Mutating a minibinder against a bacterial PPC domain protein

The starting design is a 64-residue helical minibinder that lies against strands of its target, a bacterial PPC domain-containing protein. The structures here are modeled, so every effect on binding is a prediction rather than a measurement.

Target sequence: MLNYEFKKIKDTYILRLNKGAEIIQSIKDFCNENNIKTGTVQGIGAVNSATFGFFNPENKKYQERTFSDPREITSLLGNITTKNGEIYLHLHMNTSGADYNTIGGHLISATISLTGEIFITQIDTAIERFHDENTGLNLFKF

Starting design: NLFDELEEIVKNGPVKGEDPHETMQRAHAVSQKIKAKAKKSGKGGSAKDAEKRIKAIKKKYWQV

A model of the two together, with the target as the first chain:
């Protein structure tokens, strides 16, 4: 089974991520194969592995945590831009487990356990990222 | 080796022009390669040993 299947209607792509697909790489591959350089991402679904990252600006320490229990994706939101001409995904995700507690953050990686239901809207313009030395972040460049 | 590569990423942090989440993404990718290689070896417990060593490397430099 492919990692994803999709339909395009005007500027909108409707994706189904299949069981076993890793969300970040699947969306990146999809954008490259369909020449989507700028757009929005929204979706829901189910995962059985999710890794979130956090950079603490106060002490400059990295934090990462992986959750391996079955979880509902209550929100998957973000954008597609480019950095040095390559696809740059910025996605945040919230999940809830069997106890209905919500856990989420900056998405590093997650694996679809049942299905991922994702809409991508292509924006007909170019938005690059530039590295800002003051914040240490890759900001939108206008 | 992949463990050395992981430690260099975690220890040194962002390379020029990289934000913190890109650093985490690189570390994650190398960790997945380590786990895949350990699983492919077919030796009992090797995946658990690899996971422990990955965690130890991250714990040394990251807040985990």
């Amino acid at each position: 089974m492919l990692n994803y299947e999709f339909k395009k209607i005007k500027d909108t792509y409707i994706l189904r991520l299949n069981k076993g697909a890793e969300i970040i790489q699947s969306i990146k591959d999809f954008c490259n194969e369909n020449n989507i350089k700028t757009g929005t991402v929204q979706g829901i679904g189910a995962v059985n592995s999710a890794t979130f990252g956090f950079f603490n600006p106060e002490n400059k320490k990295y934090q990462e945590r992986t959750f391996s229990d079955p979880r509902e994706i209550t929100s998957l939101l973000g954008n597609i831009t480019t950095k040095n001409g390559e696809i740059y995904l910025h996605l945040h995700m919230n999940t809830s487990g069997a106890d209905y507690n919500t856990i989420g953050g900056h998405l590093i990686s997650a694996t679809i356990s049942l299905t991922g239901e994702i809409f991508i809207t292509q924006i007909d313009t170019a938005i690059e990222r530039f590295h800002d030395e003051n914040t240490g972040l890759n900001l939108f460049k206008f | 080796n992949l463990f050395d590569e992981l430690e260099e990423i975690v220890k040194n942090g962002p390379v020029k022009g990289e934000d913190p989440h890109e650093t985490m993404q690189r570390a994650h990718a190398v960790s997945q390669k380590i786990k895949a290689k350990a699983k492919k070896s077919g030796k009992g417990g090797s995946a658990k040993d690899a996971e422990k060593r990955i965690k130890a490397i991250k714990k040394k430099y990251w807040q985990v």

The binder's second helix supplies much of the interface, with P20 and M24 against the target's F55 and Y62, and E22 in a salt bridge to its K83. The preceding loop reaches the target's Y88 and N138, while the binder's tail runs beside the target strand from K61 to E64.

The first mutant changes D to N at position 19, a loop aspartate that hydrogen bonds to the target's Y88 and N138 and rests against L137. The predicted binding outlook is neutral. Asparagine keeps the bond to Y88 but only leans on N138, suggesting the charge is dispensable. The start remains the working design.

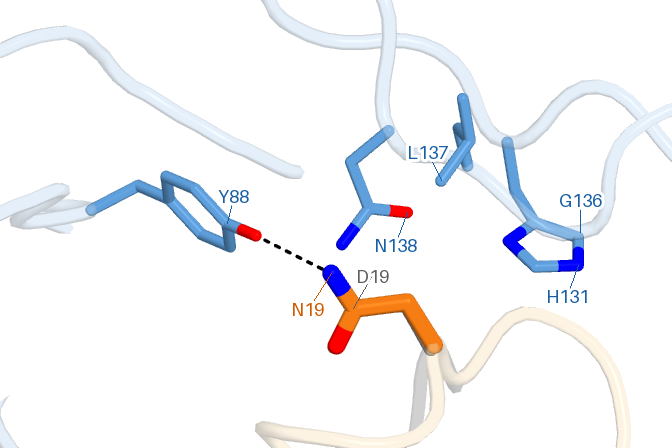
D to N at position 19 near the target's Y88, L137 and N138, with the old side chain gray, the new one orange and target residues blue. Here and below, any dashes link polar atoms that lie close in one sampled model; a bond that most other predictions lack is treated as absent in the text.

Next comes A to L at position 47, in the third helix, where alanine has no lasting contact with the target. Computed affinity matches the working design. Leucine finds no partner on the target either, and is not kept.

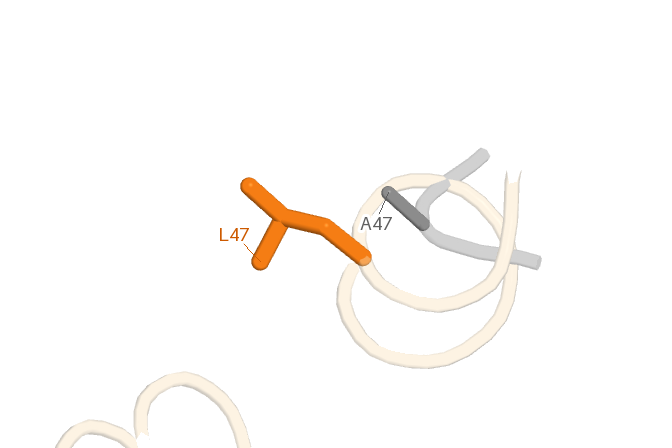
A to L at position 47, with no target residue close enough to draw.

E to M at position 18 comes with Q to F at position 25. The loop glutamate grazes the target's K83, H131 and G136; the helical glutamine lies against I108. The modeled association is about as strong as before. Phenylalanine reaches the target's I24 instead, methionine remains peripheral, and the loop loses hydrogen bonds while gaining one to the target's N138 backbone. Gains and losses may cancel, and neither mutation stays.

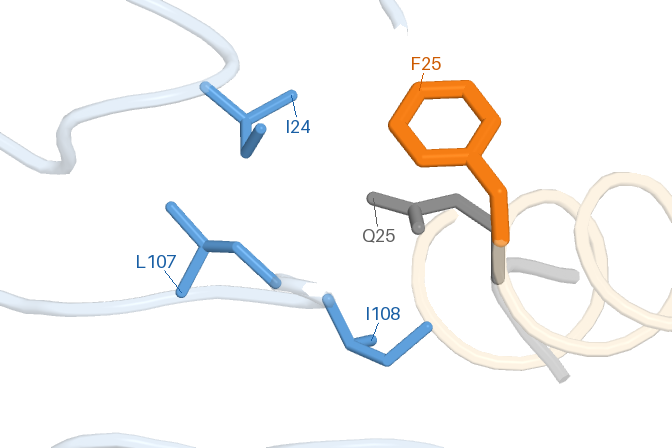
Q to F at position 25, with the target's I24, L107 and I108.

Now take Q to H at position 25 with Q to E at position 63. The first glutamine touches the target's I108; the second, in the tail, hydrogen bonds to the target's N59, meets its K61 and Q63, and pairs backbones with Y62. This mutant looks like a far better binder in the prediction. Histidine stays against I108 and adds a hydrogen bond to the target's H106, while glutamate gives up N59 and extends the backbone pairing to the target's E64. Either could explain the gain, and both enter the working design.

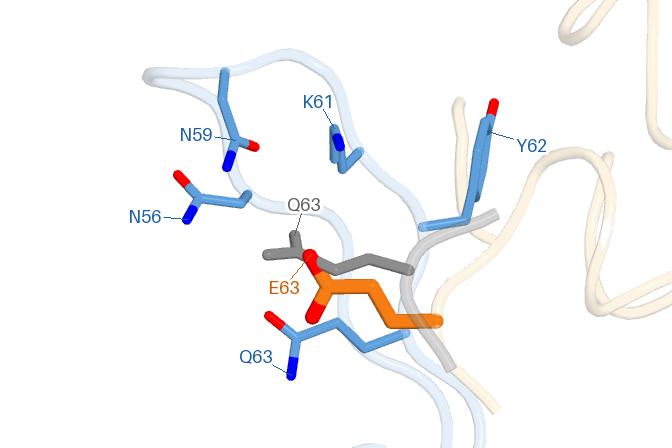
Q to E at position 63, with the target's N59, K61, Y62 and Q63.

K to M at position 58 is paired with E to P at position 63. The lysine, in the third helix, forms a salt bridge with the target's E64, and the glutamate holds the backbone pairing. My read of the model is a large loss in affinity. Both interactions disappear, as one would expect: methionine has no charge, and proline has no backbone NH to offer a strand. Their shares cannot be separated, and both are dropped.

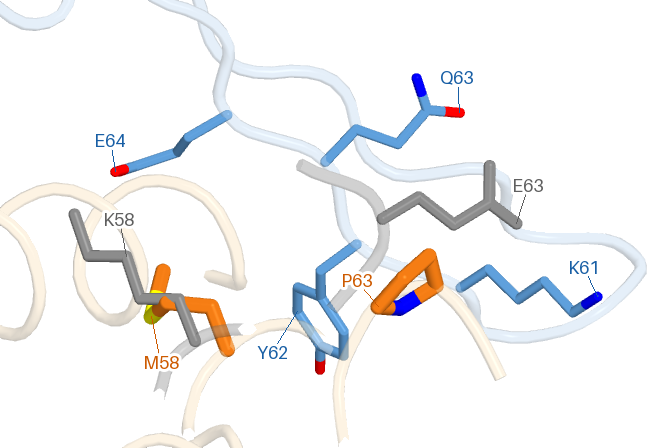
E to P at position 63 and K to M at position 58, with the target's K61 through E64.

D to T at position 19 revisits the aspartate bonded to the target's Y88 and N138. The predicted outlook is essentially unchanged. Threonine still rests on the target's L137 and N138 but makes no hydrogen bonds to the target, while the binder's H21 and H25 gain some. The aspartate's bonds seem replaceable, though it stays.

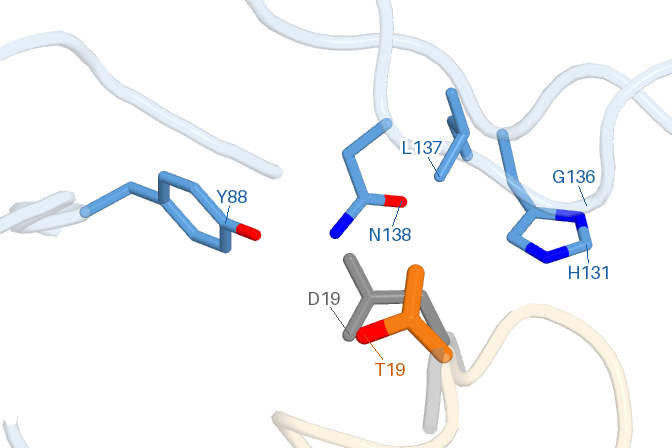
D to T at position 19, with the target's Y88, L137 and N138.

H to L at position 25 replaces the histidine that bonds to the target's H106 and touches I108. Predicted affinity falls relative to the working design. Leucine keeps the I108 contact but cannot hydrogen bond through its side chain, so the link to H106 probably matters. Histidine stays.

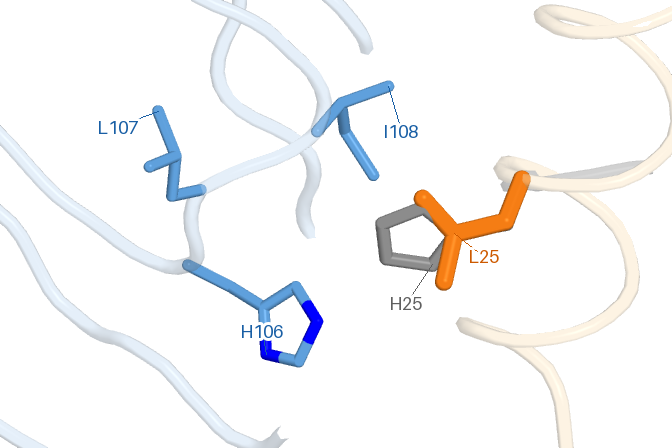
H to L at position 25, with the target's H106, L107 and I108.

E to S at position 8 accompanies H to Y at position 21. The glutamate, in the first helix, is clear of the target, and the histidine, in the second, leans on the target's H106. The modeled association is stronger. Tyrosine keeps H106, spreads onto the target's F54 and F55, and hydrogen bonds to the F55 backbone. Serine makes no lasting contact, so the longer, hydroxyl-tipped ring is the likelier cause, though it is not tested alone. Both are carried forward.

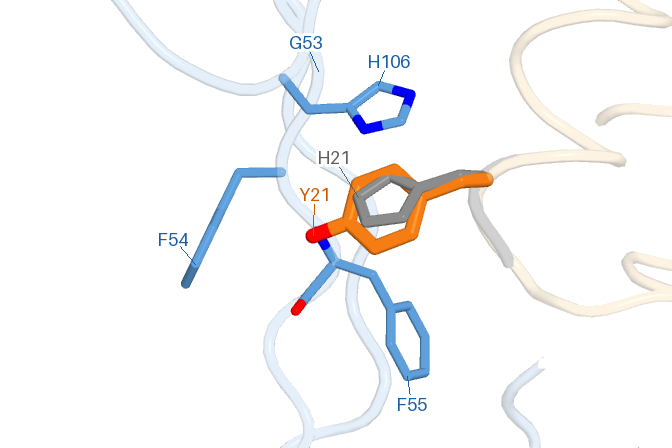
H to Y at position 21, with the target's G53, F54, F55 and H106.

The next mutant has E to S at position 18 and P to A at position 20. The glutamate skims the target's K83, H131 and G136, and the proline sits against F55 and Y62. It looks like a worse binder in the model. Alanine touches the same aromatics and serine gains a backbone hydrogen bond to H131, so the contacts do not explain the loss. Proline may help organize the start of the helix. Neither mutation is kept.

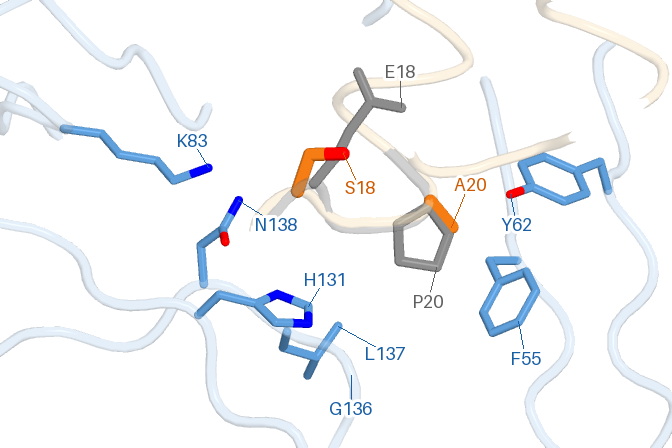
P to A at position 20 and E to S at position 18, with the target's F55, Y62, K83 and H131.

E to D at position 18 changes that same peripheral glutamate, alongside H to L at position 28, where the second helix rests on the target's I108 and S109 and hydrogen bonds to the serine. I read the prediction as a loss in affinity. Aspartate gains a salt bridge to the target's K83, while leucine keeps the packing but loses the hydrogen bond. Either mutation could be responsible, and both are set aside.

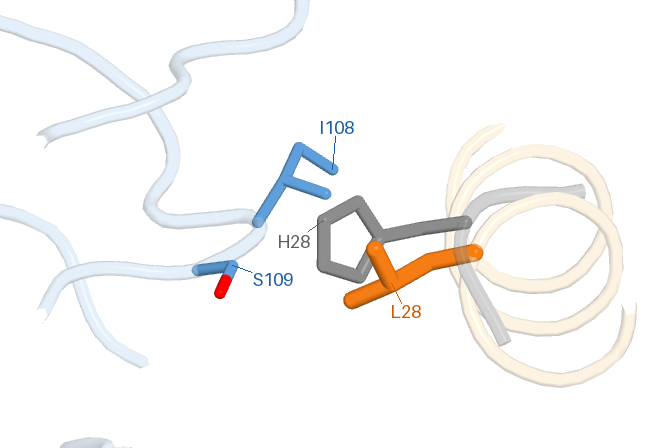
H to L at position 28, with the target's I108 and S109.

P to A at position 14 alters a loop proline that now only brushes the target's Y62. The predicted binding outlook is positive. Alanine makes a backbone hydrogen bond to Y62, plausibly because removing the ring frees an NH and lets the loop adjust. The binder's D19 loses its bonds to the target's Y88 and N138 side chains, again suggesting they are dispensable. Alanine joins the working design.

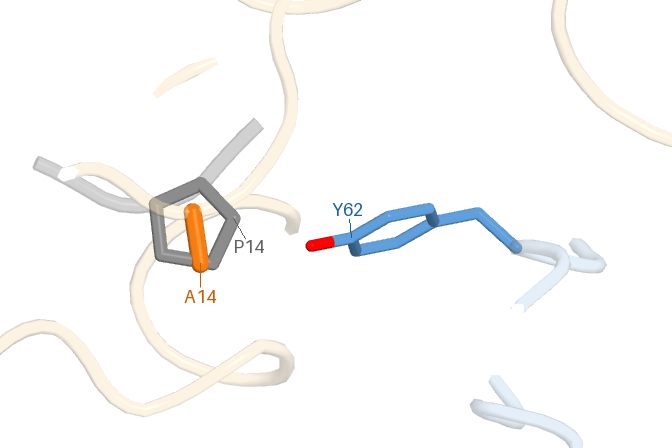
P to A at position 14, with the target's Y62.

W to L at position 62 replaces the tail tryptophan lying across the target's Y62 and E64. Computed affinity drops sharply. Leucine reaches only Y62, and the binder's A14 loses its hydrogen bond to that residue. The broad indole probably both covers the strand and steadies neighboring contacts. Tryptophan stays.

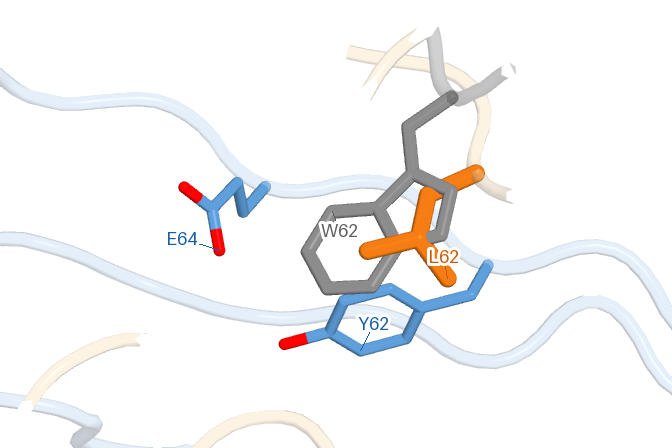
W to L at position 62, with the target's Y62 and E64.

E to S at position 18 returns with E to T at position 22. The former glutamate grazes the target's H131 and G136; the latter pairs with K83, touches Y88 and hydrogen bonds to N138. The predicted association is weaker. Threonine bonds to Y88 and N138 but cannot replace the salt bridge. That is a plausible cause, although the serine, still peripheral, may contribute. Both are dropped.

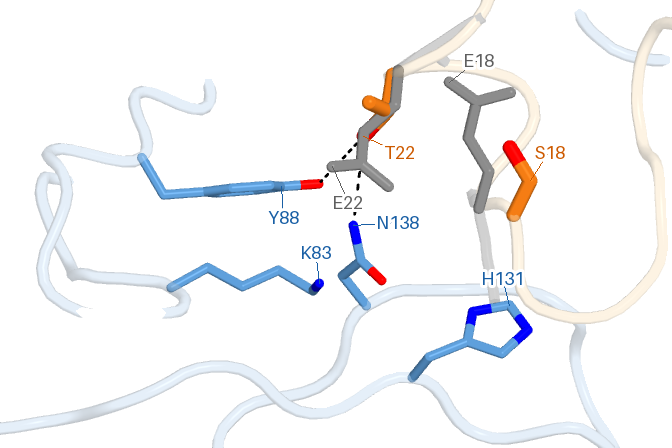
E to T at position 22 and E to S at position 18, with the target's K83, Y88, H131 and N138.

H to W at position 28, the site touching the target's I108 and S109, comes with K to Q at position 55, a third-helix residue away from the interface. In the model this looks like neither a better nor a worse binder. Tryptophan keeps a hydrogen bond to S109 and also reaches the target's T51, while glutamine stays out of contact. The working design is unchanged.

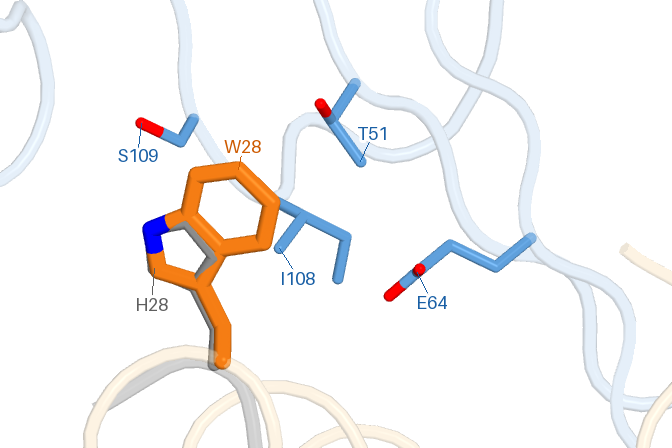
H to W at position 28, with the target's T51, E64, I108 and S109.

H to W at position 28 then appears alone, replacing the histidine bonded to the target's S109. My read is no real difference in predicted affinity. The indole covers the target's T51, I108 and S109, this time without the hydrogen bond, so extra surface may make up for it. Histidine remains.

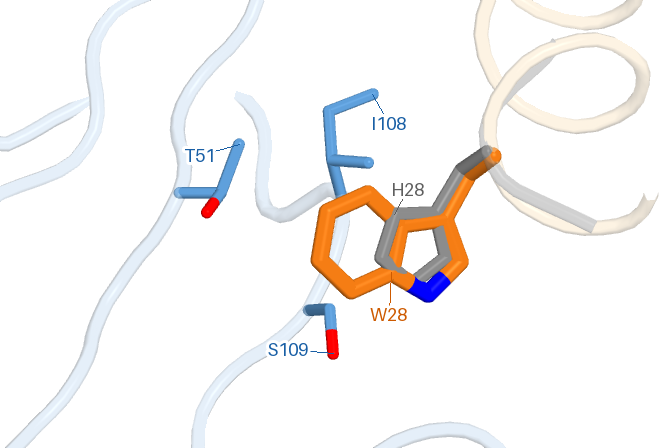
H to W at position 28, with the target's T51, I108 and S109.

D to E at position 49 lengthens a third-helix side chain that does not engage the target. The computed outlook is neutral. Glutamate keeps the charge, makes no lasting contact either, and is not adopted.

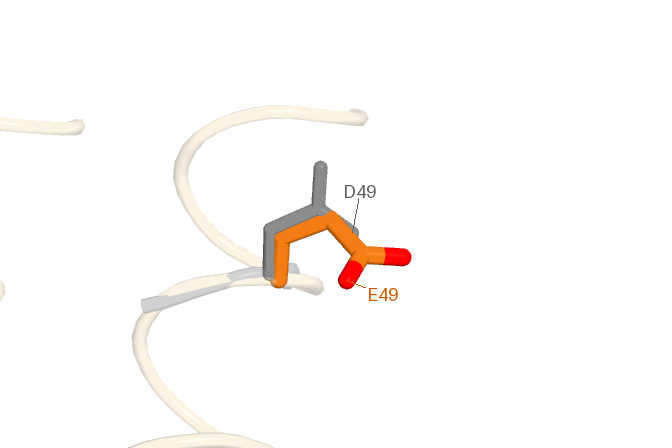
D to E at position 49, with no target residue in drawing range.

H to W at position 28, beside the target's I108 and S109, is now combined with K to A at position 37, a second-helix lysine outside the interface. Predicted affinity is level with the working design. Tryptophan again adds the target's T51 without apparent benefit, and alanine stays clear of the target. Neither is kept.

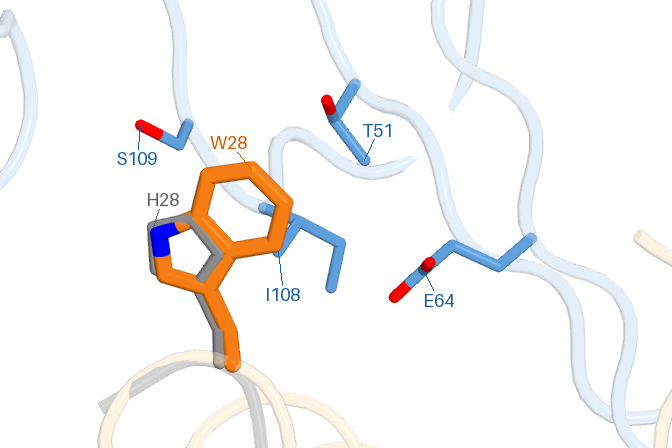
H to W at position 28, with the target's T51, E64, I108 and S109.

K to Q at position 55 is tried alone, at a site without a regular partner on the target. The modeled association is about as strong as before. Glutamine gains no contact, so this charge seems unimportant for binding. Lysine remains.

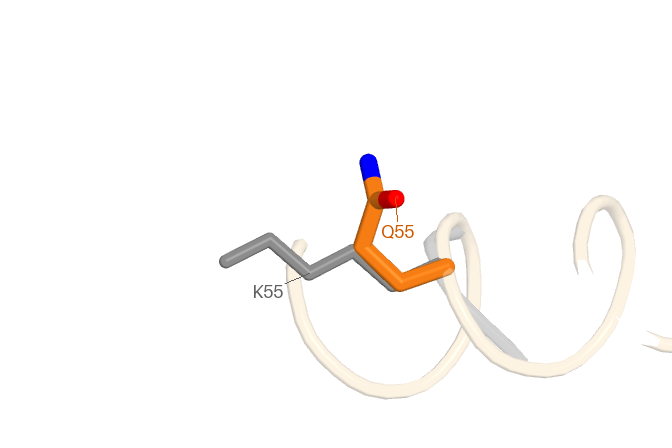
K to Q at position 55, with no target residue near enough to show.

E to P at position 18 changes the loop glutamate skimming the target's H131 and G136. This looks like a worse binder in the prediction. Proline skims the same residues, but the hydrogen bond to the target's Y62 moves from the binder's A14 to G13, and its E22 loses contact with the target's Y88. A constrained backbone probably shifts the loop, and the glutamate stays.

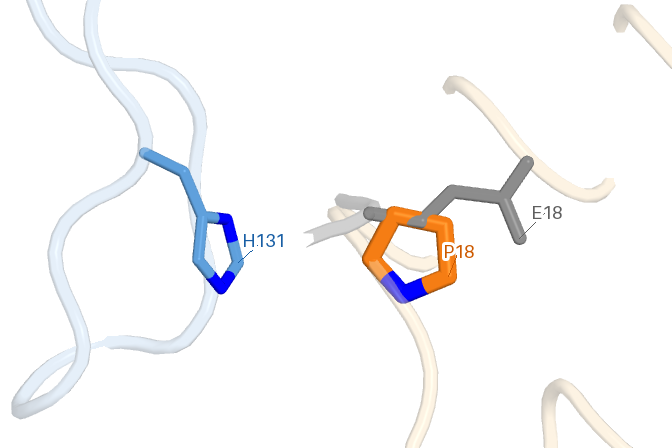
E to P at position 18, with the target's H131.

The best design overall therefore carries E to S at position 8, P to A at 14, H to Y at 21, Q to H at 25 and Q to E at 63. It is predicted to bind far better than the start, with a confidently modeled interface.

Final design: NLFDELESIVKNGAVKGEDPYETMHRAHAVSQKIKAKAKKSGKGGSAKDAEKRIKAIKKKYWEV

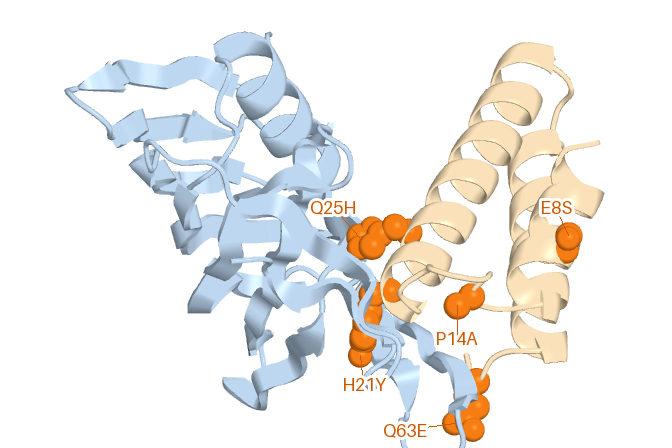
The final complex, with the target pale blue, the binder pale orange and side chains that differ from the start as orange spheres.

The predictions favor a binder that grips the target's Y62 to E64 strand and covers the patch around its F55, H106 and I108. For the strand, they favor a large aromatic at binder position 62, a backbone free to pair at 63, and alanine over proline at 14, probably helped by a positive charge at 58. For the patch, they favor tyrosine at 21 and a hydrogen-bonding histidine at 25, around the nonpolar P20 and M24, although M24 is never varied. Position 28 accepts histidine or tryptophan, and a glutamate at 22 facing the target's K83 appears worth keeping.

The models argue against leucine at binder positions 25 and 62 and proline at 18, and, from paired mutations only, against proline at 63 and leucine at 28. Position 18 deserves caution despite its light contacts, since most mutants altering it fare worse. Position 19 tolerates other small polar residues, and the mutations away from the interface show no predicted benefit of their own.